# Nanobody mutations against an Elizabethkingia DUF4286 domain-containing protein

Target, a DUF4286 domain-containing protein from Elizabethkingia: MSVLSVTFHVESKVQPQWYDFLEKEFPGLIENLYDLEKYIFSEVSSSYIDEGKNYNLLMIFGDHEIRAGFLLNEMQNLSEIIHGKFSQEEVMIFITELNPITKKL

Starting nanobody (VHH), numbered sequentially along the chain: QVQLVESGGGSVQAGGSLRLSCAASGNILSLGAVGWFRQGPGKEREGVASILLKYGLTYYTDSVKGRFTISQDNAKNTIYLQMNSLKPEDTAMYFCAGSFDDSVLNLRPSFFEYWGRGTQVTVSS

All structures, and all verdicts on whether a mutation strengthened, weakened or preserved binding, were computed rather than measured.

## Tyr59→Phe + Leu107→Ile + Arg108→Lys

The binder bearing Tyr59→Phe + Leu107→Ile + Arg108→Lys was predicted to engage the target about as tightly as its parent, the starting design. In CDR2, Phe59 still rested against target His83 and Gln88 but lacked the hydroxyl that had bonded to the Gln88 backbone. In CDR3, Ile107 stayed against Gln88 and added a backbone hydrogen bond to it. Lys108 gave up arginine's salt bridge and hydrogen bond with target Glu89, along with its packing on Met92. Those contacts were apparently dispensable or offset, and the parent was kept.

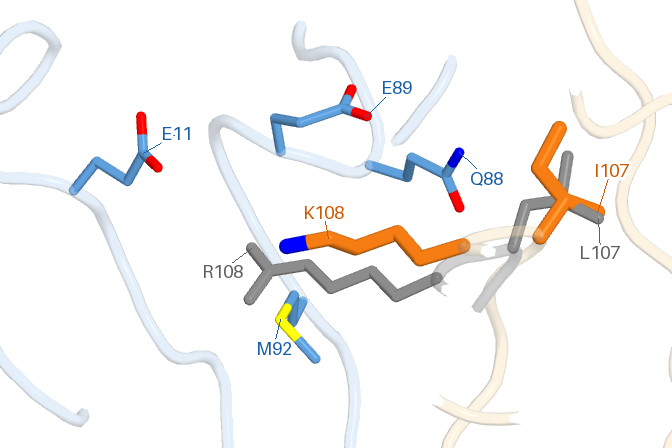
Arg108→Lys and Leu107→Ile near target Gln88, Glu89 and Met92, with old side chains in gray, new ones in orange and target residues in blue. Here and below, any dashes link polar atoms that lie close in one sampled model; the text goes by what most predictions agree on, which may be fewer bonds.

## Lys54→Arg + Thr58→Tyr + Ser103→Met

With Lys54→Arg + Thr58→Tyr + Ser103→Met, the binder performed like the parent in the predictions. Arg54 preserved the CDR2 salt bridge to target Glu97. Tyr58 kept the backbone hydrogen bond to target Gln76 and replaced threonine's other bond to it with packing. Met103 in CDR3 still paired backbone to backbone with target Ile95. Conserved charge and main-chain bonding probably explained the tolerance, and the parent stayed.

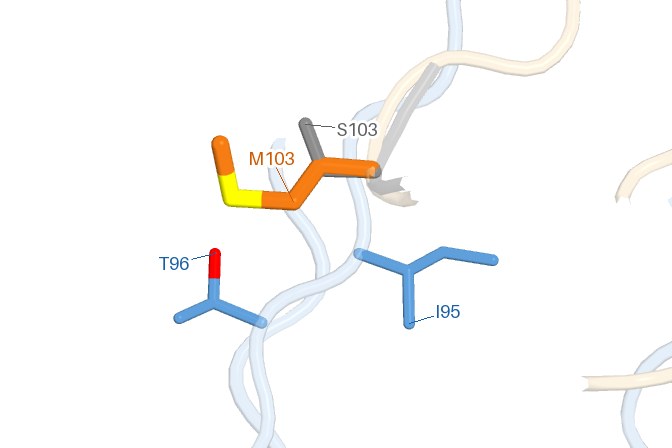
Ser103→Met beside target Ile95 and Thr96.

## Gly56→Thr + Leu57→Val + Ser103→Tyr

Grafting Gly56→Thr + Leu57→Val + Ser103→Tyr onto the parent greatly loosened its predicted grip, and no reliable pose emerged. In the parent, Gly56 had only grazed target Gln76, Leu57 had lain against the helical residues Met75 and Gln76, and Ser103 had paired with Ile95. Two β-branched residues may have strained CDR2, or tyrosine may have crowded the target strand, but the effects could not be separated. The mutant was dropped.

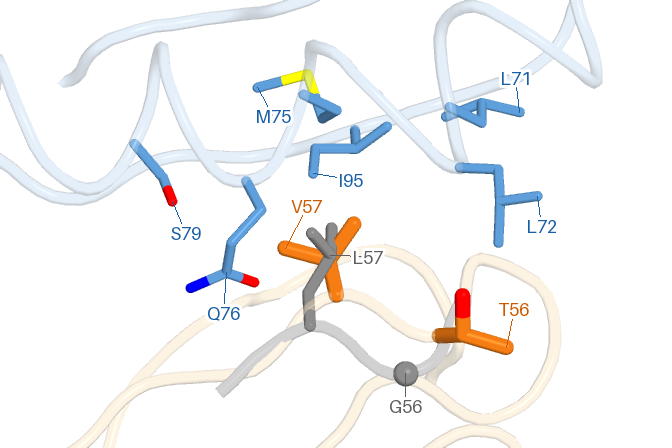
Leu57→Val and Gly56→Thr near target Leu71, Met75, Gln76 and Ile95.

## Lys54→Arg + Tyr55→Leu

The binder bearing Lys54→Arg + Tyr55→Leu was predicted to engage the target more tightly than the parent. Arg54 maintained the salt bridge to target Glu97. Leu55 lost tyrosine's hydrogen bond to Glu97 but packed on the same target residues, Leu71, Ile95 and Glu97. Binder Leu57 now also reached Ile95, and a hydrogen bond to the target's Gln88 backbone passed from Tyr59 to Arg108.

A smaller aliphatic side chain may have let CDR2 settle closer to this largely hydrophobic patch, although neither mutation was tested alone. This mutant became the parent.

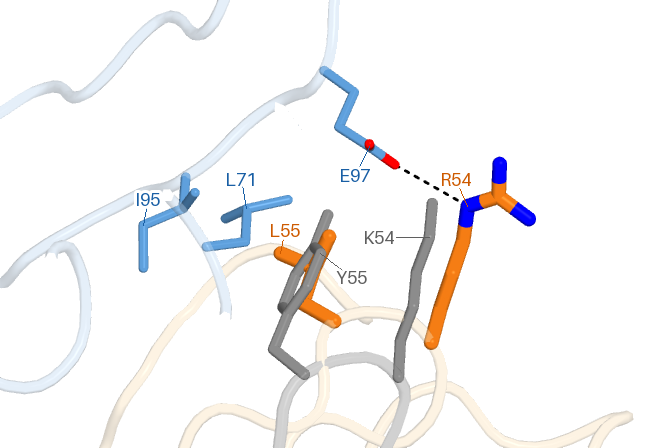
Tyr55→Leu and Lys54→Arg with target Leu71, Ile95 and Glu97.

## Thr58→His + Leu107→Tyr

Thr58→His + Leu107→Tyr left the binder far behind the parent in the predictions, without a dependable pose. Thr58 had been hydrogen-bonded to target Gln76, and the Leu107 backbone to target Gln88. Both positions received rings, but bulk at 58 was an unconvincing explanation by itself, since tyrosine had been accommodated there. The cause remained open, and the parent was retained.

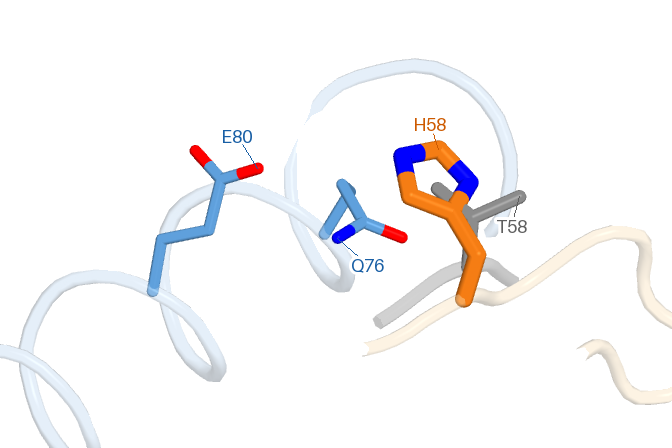
Thr58→His near target Gln76 and Glu80.

## Leu55→Tyr + Phe111→Thr

Grafting Leu55→Tyr + Phe111→Thr onto the parent loosened its modelled grip. The restored Tyr55 packed on target Leu71, Ile95 and Glu97, but the contact between binder Leu57 and target Ile95 disappeared, as did Arg108's bond to the Gln88 backbone. In CDR3, Phe111 had covered target Met92, whereas the small, polar threonine made no lasting contact. Either loss of hydrophobic packing could have contributed, and neither mutation was kept.

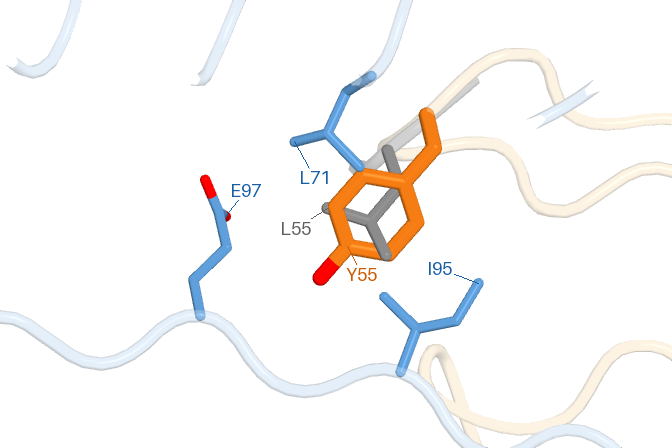
Leu55→Tyr with target Leu71, Ile95 and Glu97.

## Gly32→Ala + Ser103→Leu + Asn106→Ser

The binder bearing Gly32→Ala + Ser103→Leu + Asn106→Ser was predicted to engage the target far less tightly than the parent and could not be placed with confidence. Gly32 in CDR1 had made no stable target contact, Ser103 had paired with target Ile95, and Asn106 had only brushed target Gln88. Those contacts did not explain the drop, particularly as methionine had been tolerated at 103. Altered loop shape was one possibility. The parent stayed.

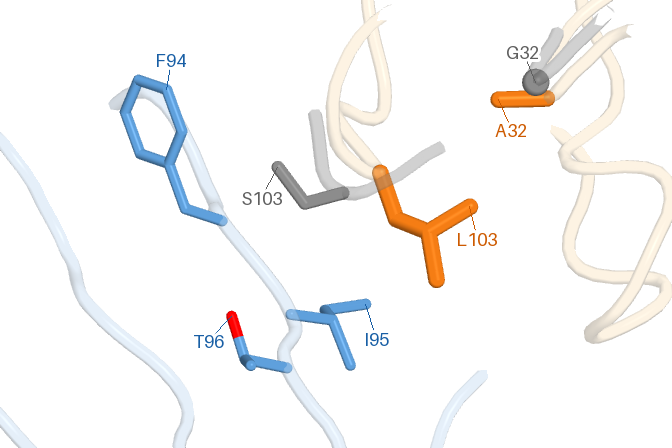
Ser103→Leu and Gly32→Ala, shown with target Phe94, Ile95 and Thr96.

## Val104→Pro

With Val104→Pro, the binder badly underperformed the parent in the predictions and had no credible pose. Val104 had packed on target Met92 and Phe94, between binder residues 103 and 105, whose backbones paired with the target strand. Proline restricts backbone geometry and may have been incompatible with CDR3 as it stood in this parent. Valine was retained.

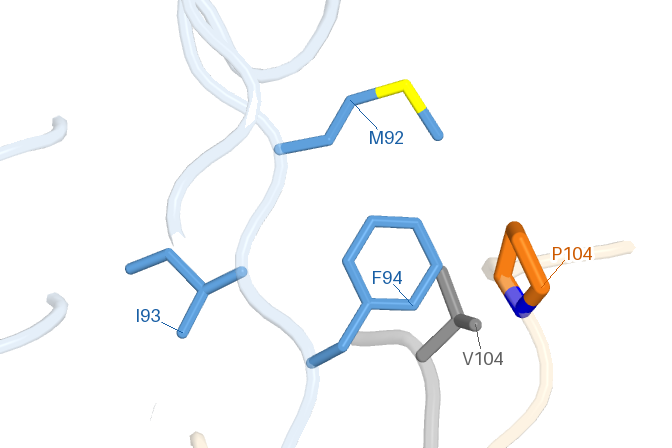
Val104→Pro facing target Met92, Ile93 and Phe94.

## Asn106→Gly

Grafting Asn106→Gly onto the parent improved its predicted grip. Like asparagine, glycine made only glancing contact with target Gln88, and binder Val104 actually lost its packing on target Met92, so the contacts did not account for the gain. Glycine can adopt backbone angles that are costly for other residues, and it may have relaxed CDR3 just beyond the paired segment. This mutant became the parent.

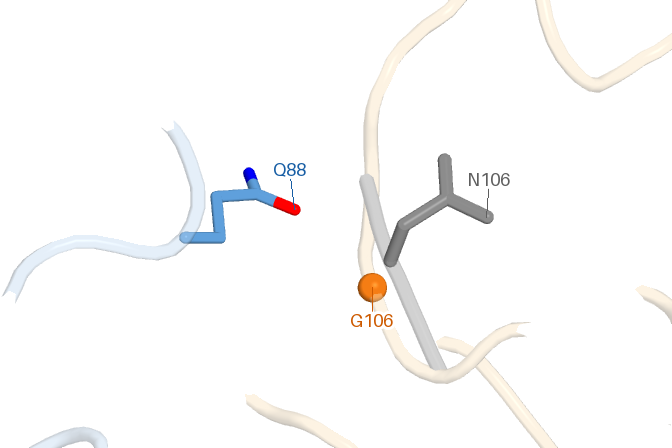
Asn106→Gly near target Gln88.

## Leu57→Gln + Asp102→Tyr + Leu107→Met

The binder bearing Leu57→Gln + Asp102→Tyr + Leu107→Met was predicted to hold the target much more weakly than the parent, and its pose was unresolved. Leu57 had spanned target Met75, Gln76 and Ile95, a mostly nonpolar site where an amide would plausibly fit poorly. Asp102 had scarcely reached Ile95, and Leu107 had bonded to target Gln88 through its backbone. Gln57 was a reasonable suspect but was not isolated. The mutant was dropped.

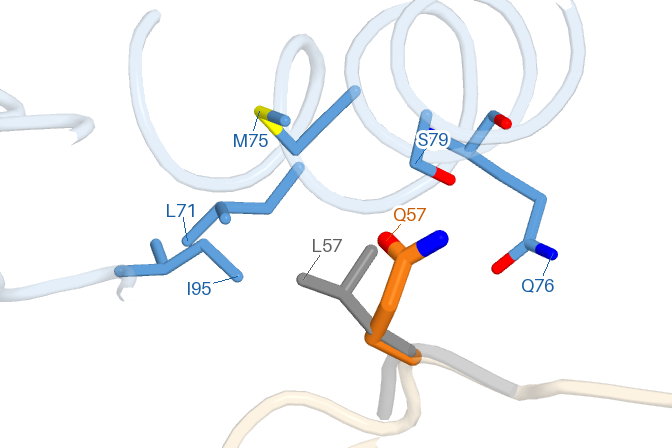
Leu57→Gln laid onto the parent's pose, with target Leu71, Met75, Gln76 and Ile95.

## Thr58→Arg + Gly106→Ser

With Thr58→Arg + Gly106→Ser, the binder underperformed the parent in the predictions. Arg58 kept the backbone bond to target Gln76 and traded the other hydrogen bond for packing, much as tyrosine had. Ser106 stayed at the fringe of target Gln88, while binder Val104 regained target Met92. The result was consistent with a preference for glycine at 106, though Arg58 could have contributed. The parent was kept.

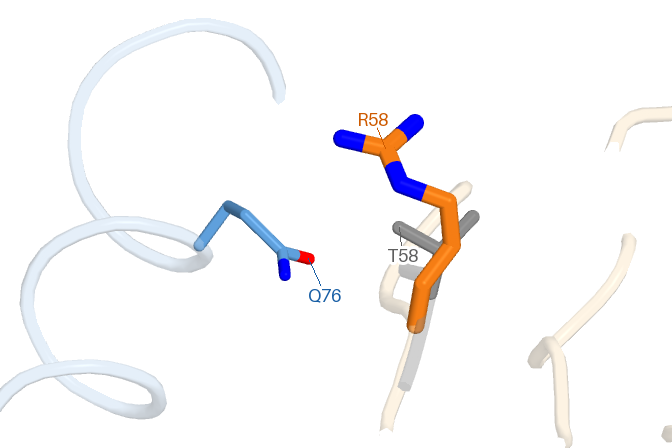
Thr58→Arg beside target Gln76.

## Asp101→Asn + Val104→Pro + Glu113→Asp

Grafting Asp101→Asn + Val104→Pro + Glu113→Asp onto the parent tightened its modelled grip. CDR3 positions 101 and 113 had no persistent target contact before or after. Pro104 packed on target Phe94 as valine had, and neighboring Ser103 gained hydrogen bonds to target Thr96 and the Ile95 backbone.

Proline alone had been strongly disfavored in the earlier parent that carried Asn106. Gly106 or the accompanying mutations may have allowed the loop to accommodate it, but no single mutation could be credited. This mutant became the parent.

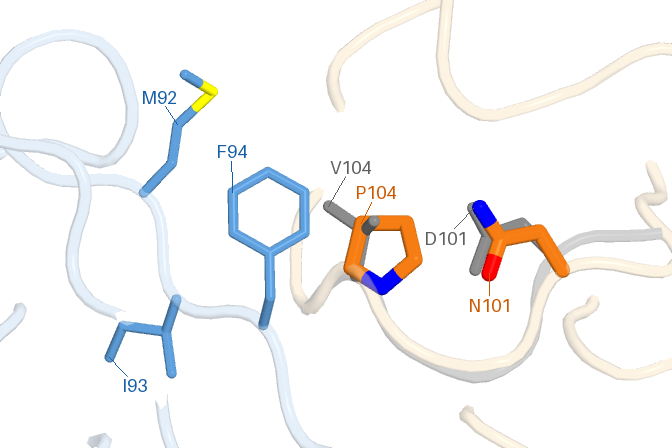
Val104→Pro and Asp101→Asn, shown with target Met92, Ile93 and Phe94.

## Leu29→Asp + Arg54→Ser + Asp102→Asn

The binder bearing Leu29→Asp + Arg54→Ser + Asp102→Asn was predicted to engage the target far less tightly than the parent. Ser54 could not replace the salt bridge to target Glu97. Position 29 in CDR1 remained clear of the target, and position 102 shifted from grazing Ile95 to grazing Phe94.

Binder Leu57 lost target Ile95, and Ser103 lost its newly gained hydrogen bonds. Fresh contacts from binder Tyr59 to target His83 and from Arg108 to Glu89 evidently did not compensate. The missing salt bridge was a likely contributor, and the parent stayed.

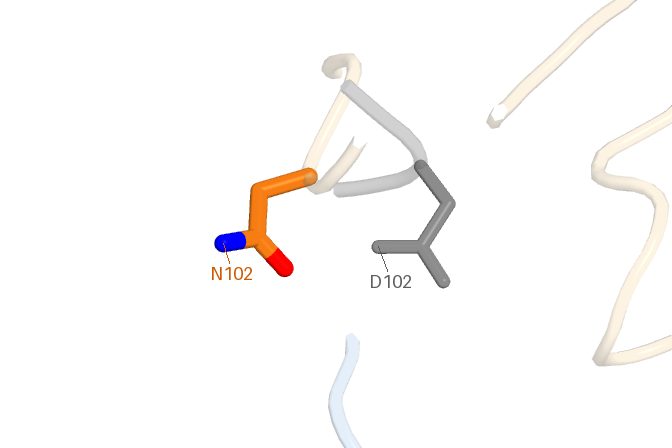
Asp102→Asn with the parent laid onto the mutant's pose, where no target residue is close enough to be drawn.

## Thr58→Ile

With Thr58→Ile, the binder performed about like the parent in the predictions. Isoleucine kept the backbone hydrogen bond to target Gln76 and lost the one that depended on threonine's hydroxyl. This suggested that the hydroxyl added little. Thr58 was retained.

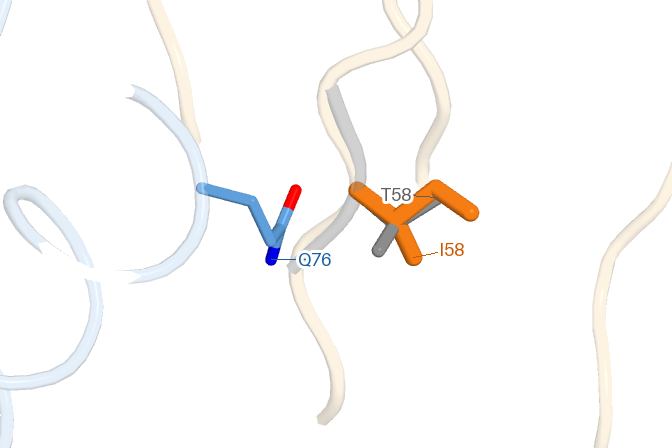
Thr58→Ile beside target Gln76.

## Arg54→Ser

Grafting Arg54→Ser onto the parent loosened its predicted grip. The short, neutral serine hardly reached target Glu97, and the salt bridge was gone. Binder Ser103 also lost its hydrogen bonds to target Ile95 and Thr96, including the backbone pairing, so the bridge may have helped hold CDR3 against the strand. The drop was smaller than when Asp29 and Asn102 were also present, implying a further cost from one or both. Arg54 was kept.

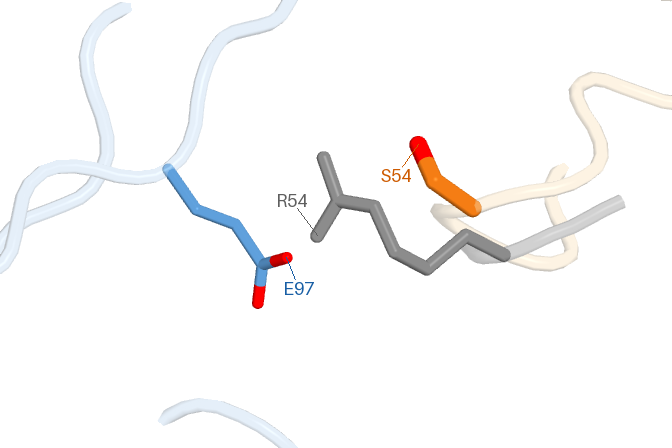
Arg54→Ser near target Glu97.

## Leu29→Asp + Ser110→Glu

The binder bearing Leu29→Asp + Ser110→Glu was predicted to bind much less tightly than the parent. Ser110 in CDR3 had made no stable contact, but glutamate brought a negative charge close to target Glu89. Binder Arg54 lost its bridge to Glu97, and the hydrogen bonds from Thr58's side chain to Gln76 and from Ser103 to Thr96 vanished. Binder Leu52 gained packing on target Ile95, while Arg108 packed on Glu89 and formed a salt bridge with Glu11.

Repulsion may have shifted the binder. Asp29 again made no lasting contact, but it appeared in another strongly disfavored mutant and might have disturbed CDR1. The parent was retained.

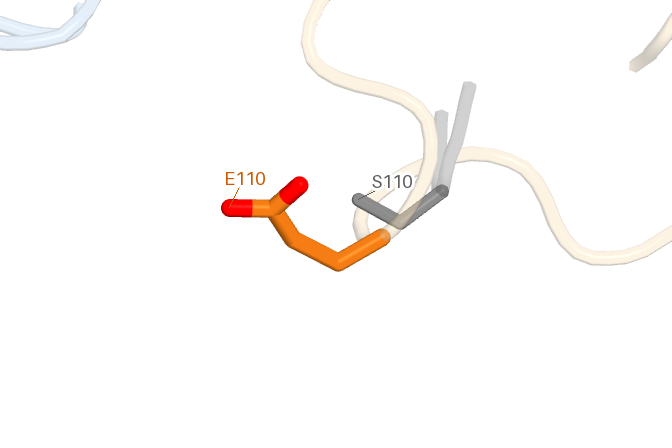
Ser110→Glu, with no target residue close enough to be drawn.

## Tyr59→Phe + Leu105→Pro + Leu107→Lys

With Tyr59→Phe + Leu105→Pro + Leu107→Lys, the binder fell far short of the parent in the predictions and had no trustworthy pose. Leu105 had paired backbone to backbone with target Ile93, and proline, which lacks an amide hydrogen, could have broken that pairing. Tyr59 had packed on target His83 and Gln88, as phenylalanine had also done earlier. Leu107 had bonded to Gln88 through its backbone, and the effect of lysine there was unknown. The parent stayed.

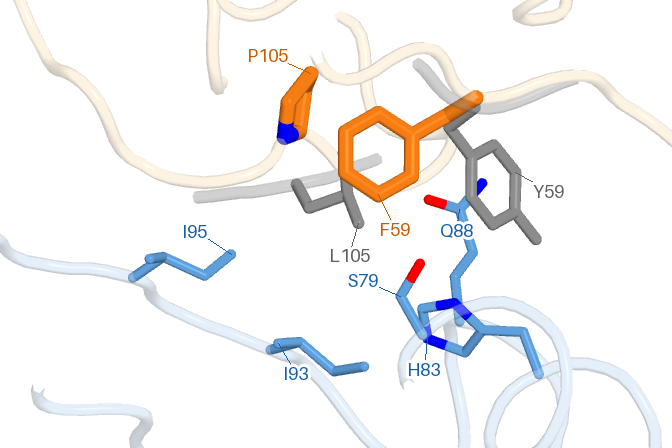
Tyr59→Phe and Leu105→Pro laid onto the parent's pose, with target His83, Gln88, Ile93 and Ile95.

## The resulting design

The best design carried Lys54→Arg + Tyr55→Leu + Asp101→Asn + Val104→Pro + Asn106→Gly + Glu113→Asp. It was predicted to bind far better than the starting nanobody, with moderate confidence in the modelled interface.

Its sequence: QVQLVESGGGSVQAGGSLRLSCAASGNILSLGAVGWFRQGPGKEREGVASILLRLGLTYYTDSVKGRFTISQDNAKNTIYLQMNSLKPEDTAMYFCAGSFNDSPLGLRPSFFDYWGRGTQVTVSS

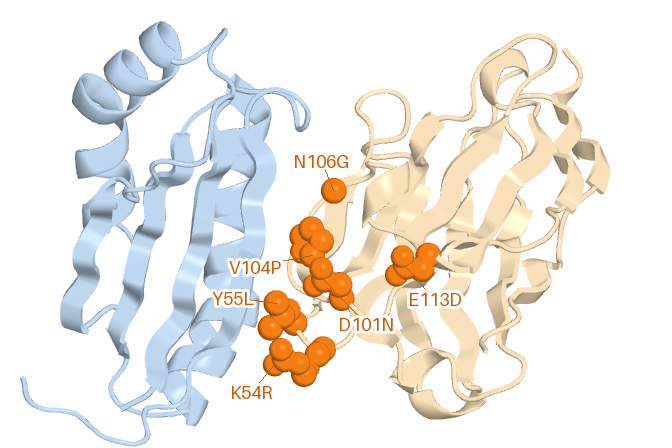
The final complex, with the target in pale blue, the binder in pale orange and side chains that differ from the start as orange spheres.

## What this target wants from a binder

The predictions favored a CDR3 that ran along the target strand, with the backbones of binder positions 103 and 105 paired to target Ile95 and Ile93. Serine at 103 could add hydrogen bonds to Ile95 and Thr96, and glycine was preferred at 106. Position 104 supplied nonpolar packing on target Phe94, with proline favored only in the company of Gly106, Asn101 and Asp113. Binder Arg108 and Phe111 covered target Met92, and the backbone at 107 bonded to Gln88.

In CDR2, the predictions favored a long, positive side chain at 54 for target Glu97, and leucines at 55 and 57 for the patch formed by target Leu71, Met75 and Ile95. Position 58 appeared to work mainly through its backbone bond to target Gln76. An aromatic ring at 59 lay against target His83 and Gln88.

The clearest things to avoid, by these predictions, were removing the charge at 54 and introducing Pro104 alone while Asn106 remained. Proline at 105, glutamate at 110 near target Glu89, aspartate at 29, a smaller or polar residue at 57 and threonine at 111 all appeared in disfavored mutants, but only alongside other mutations, so the evidence against each was weaker.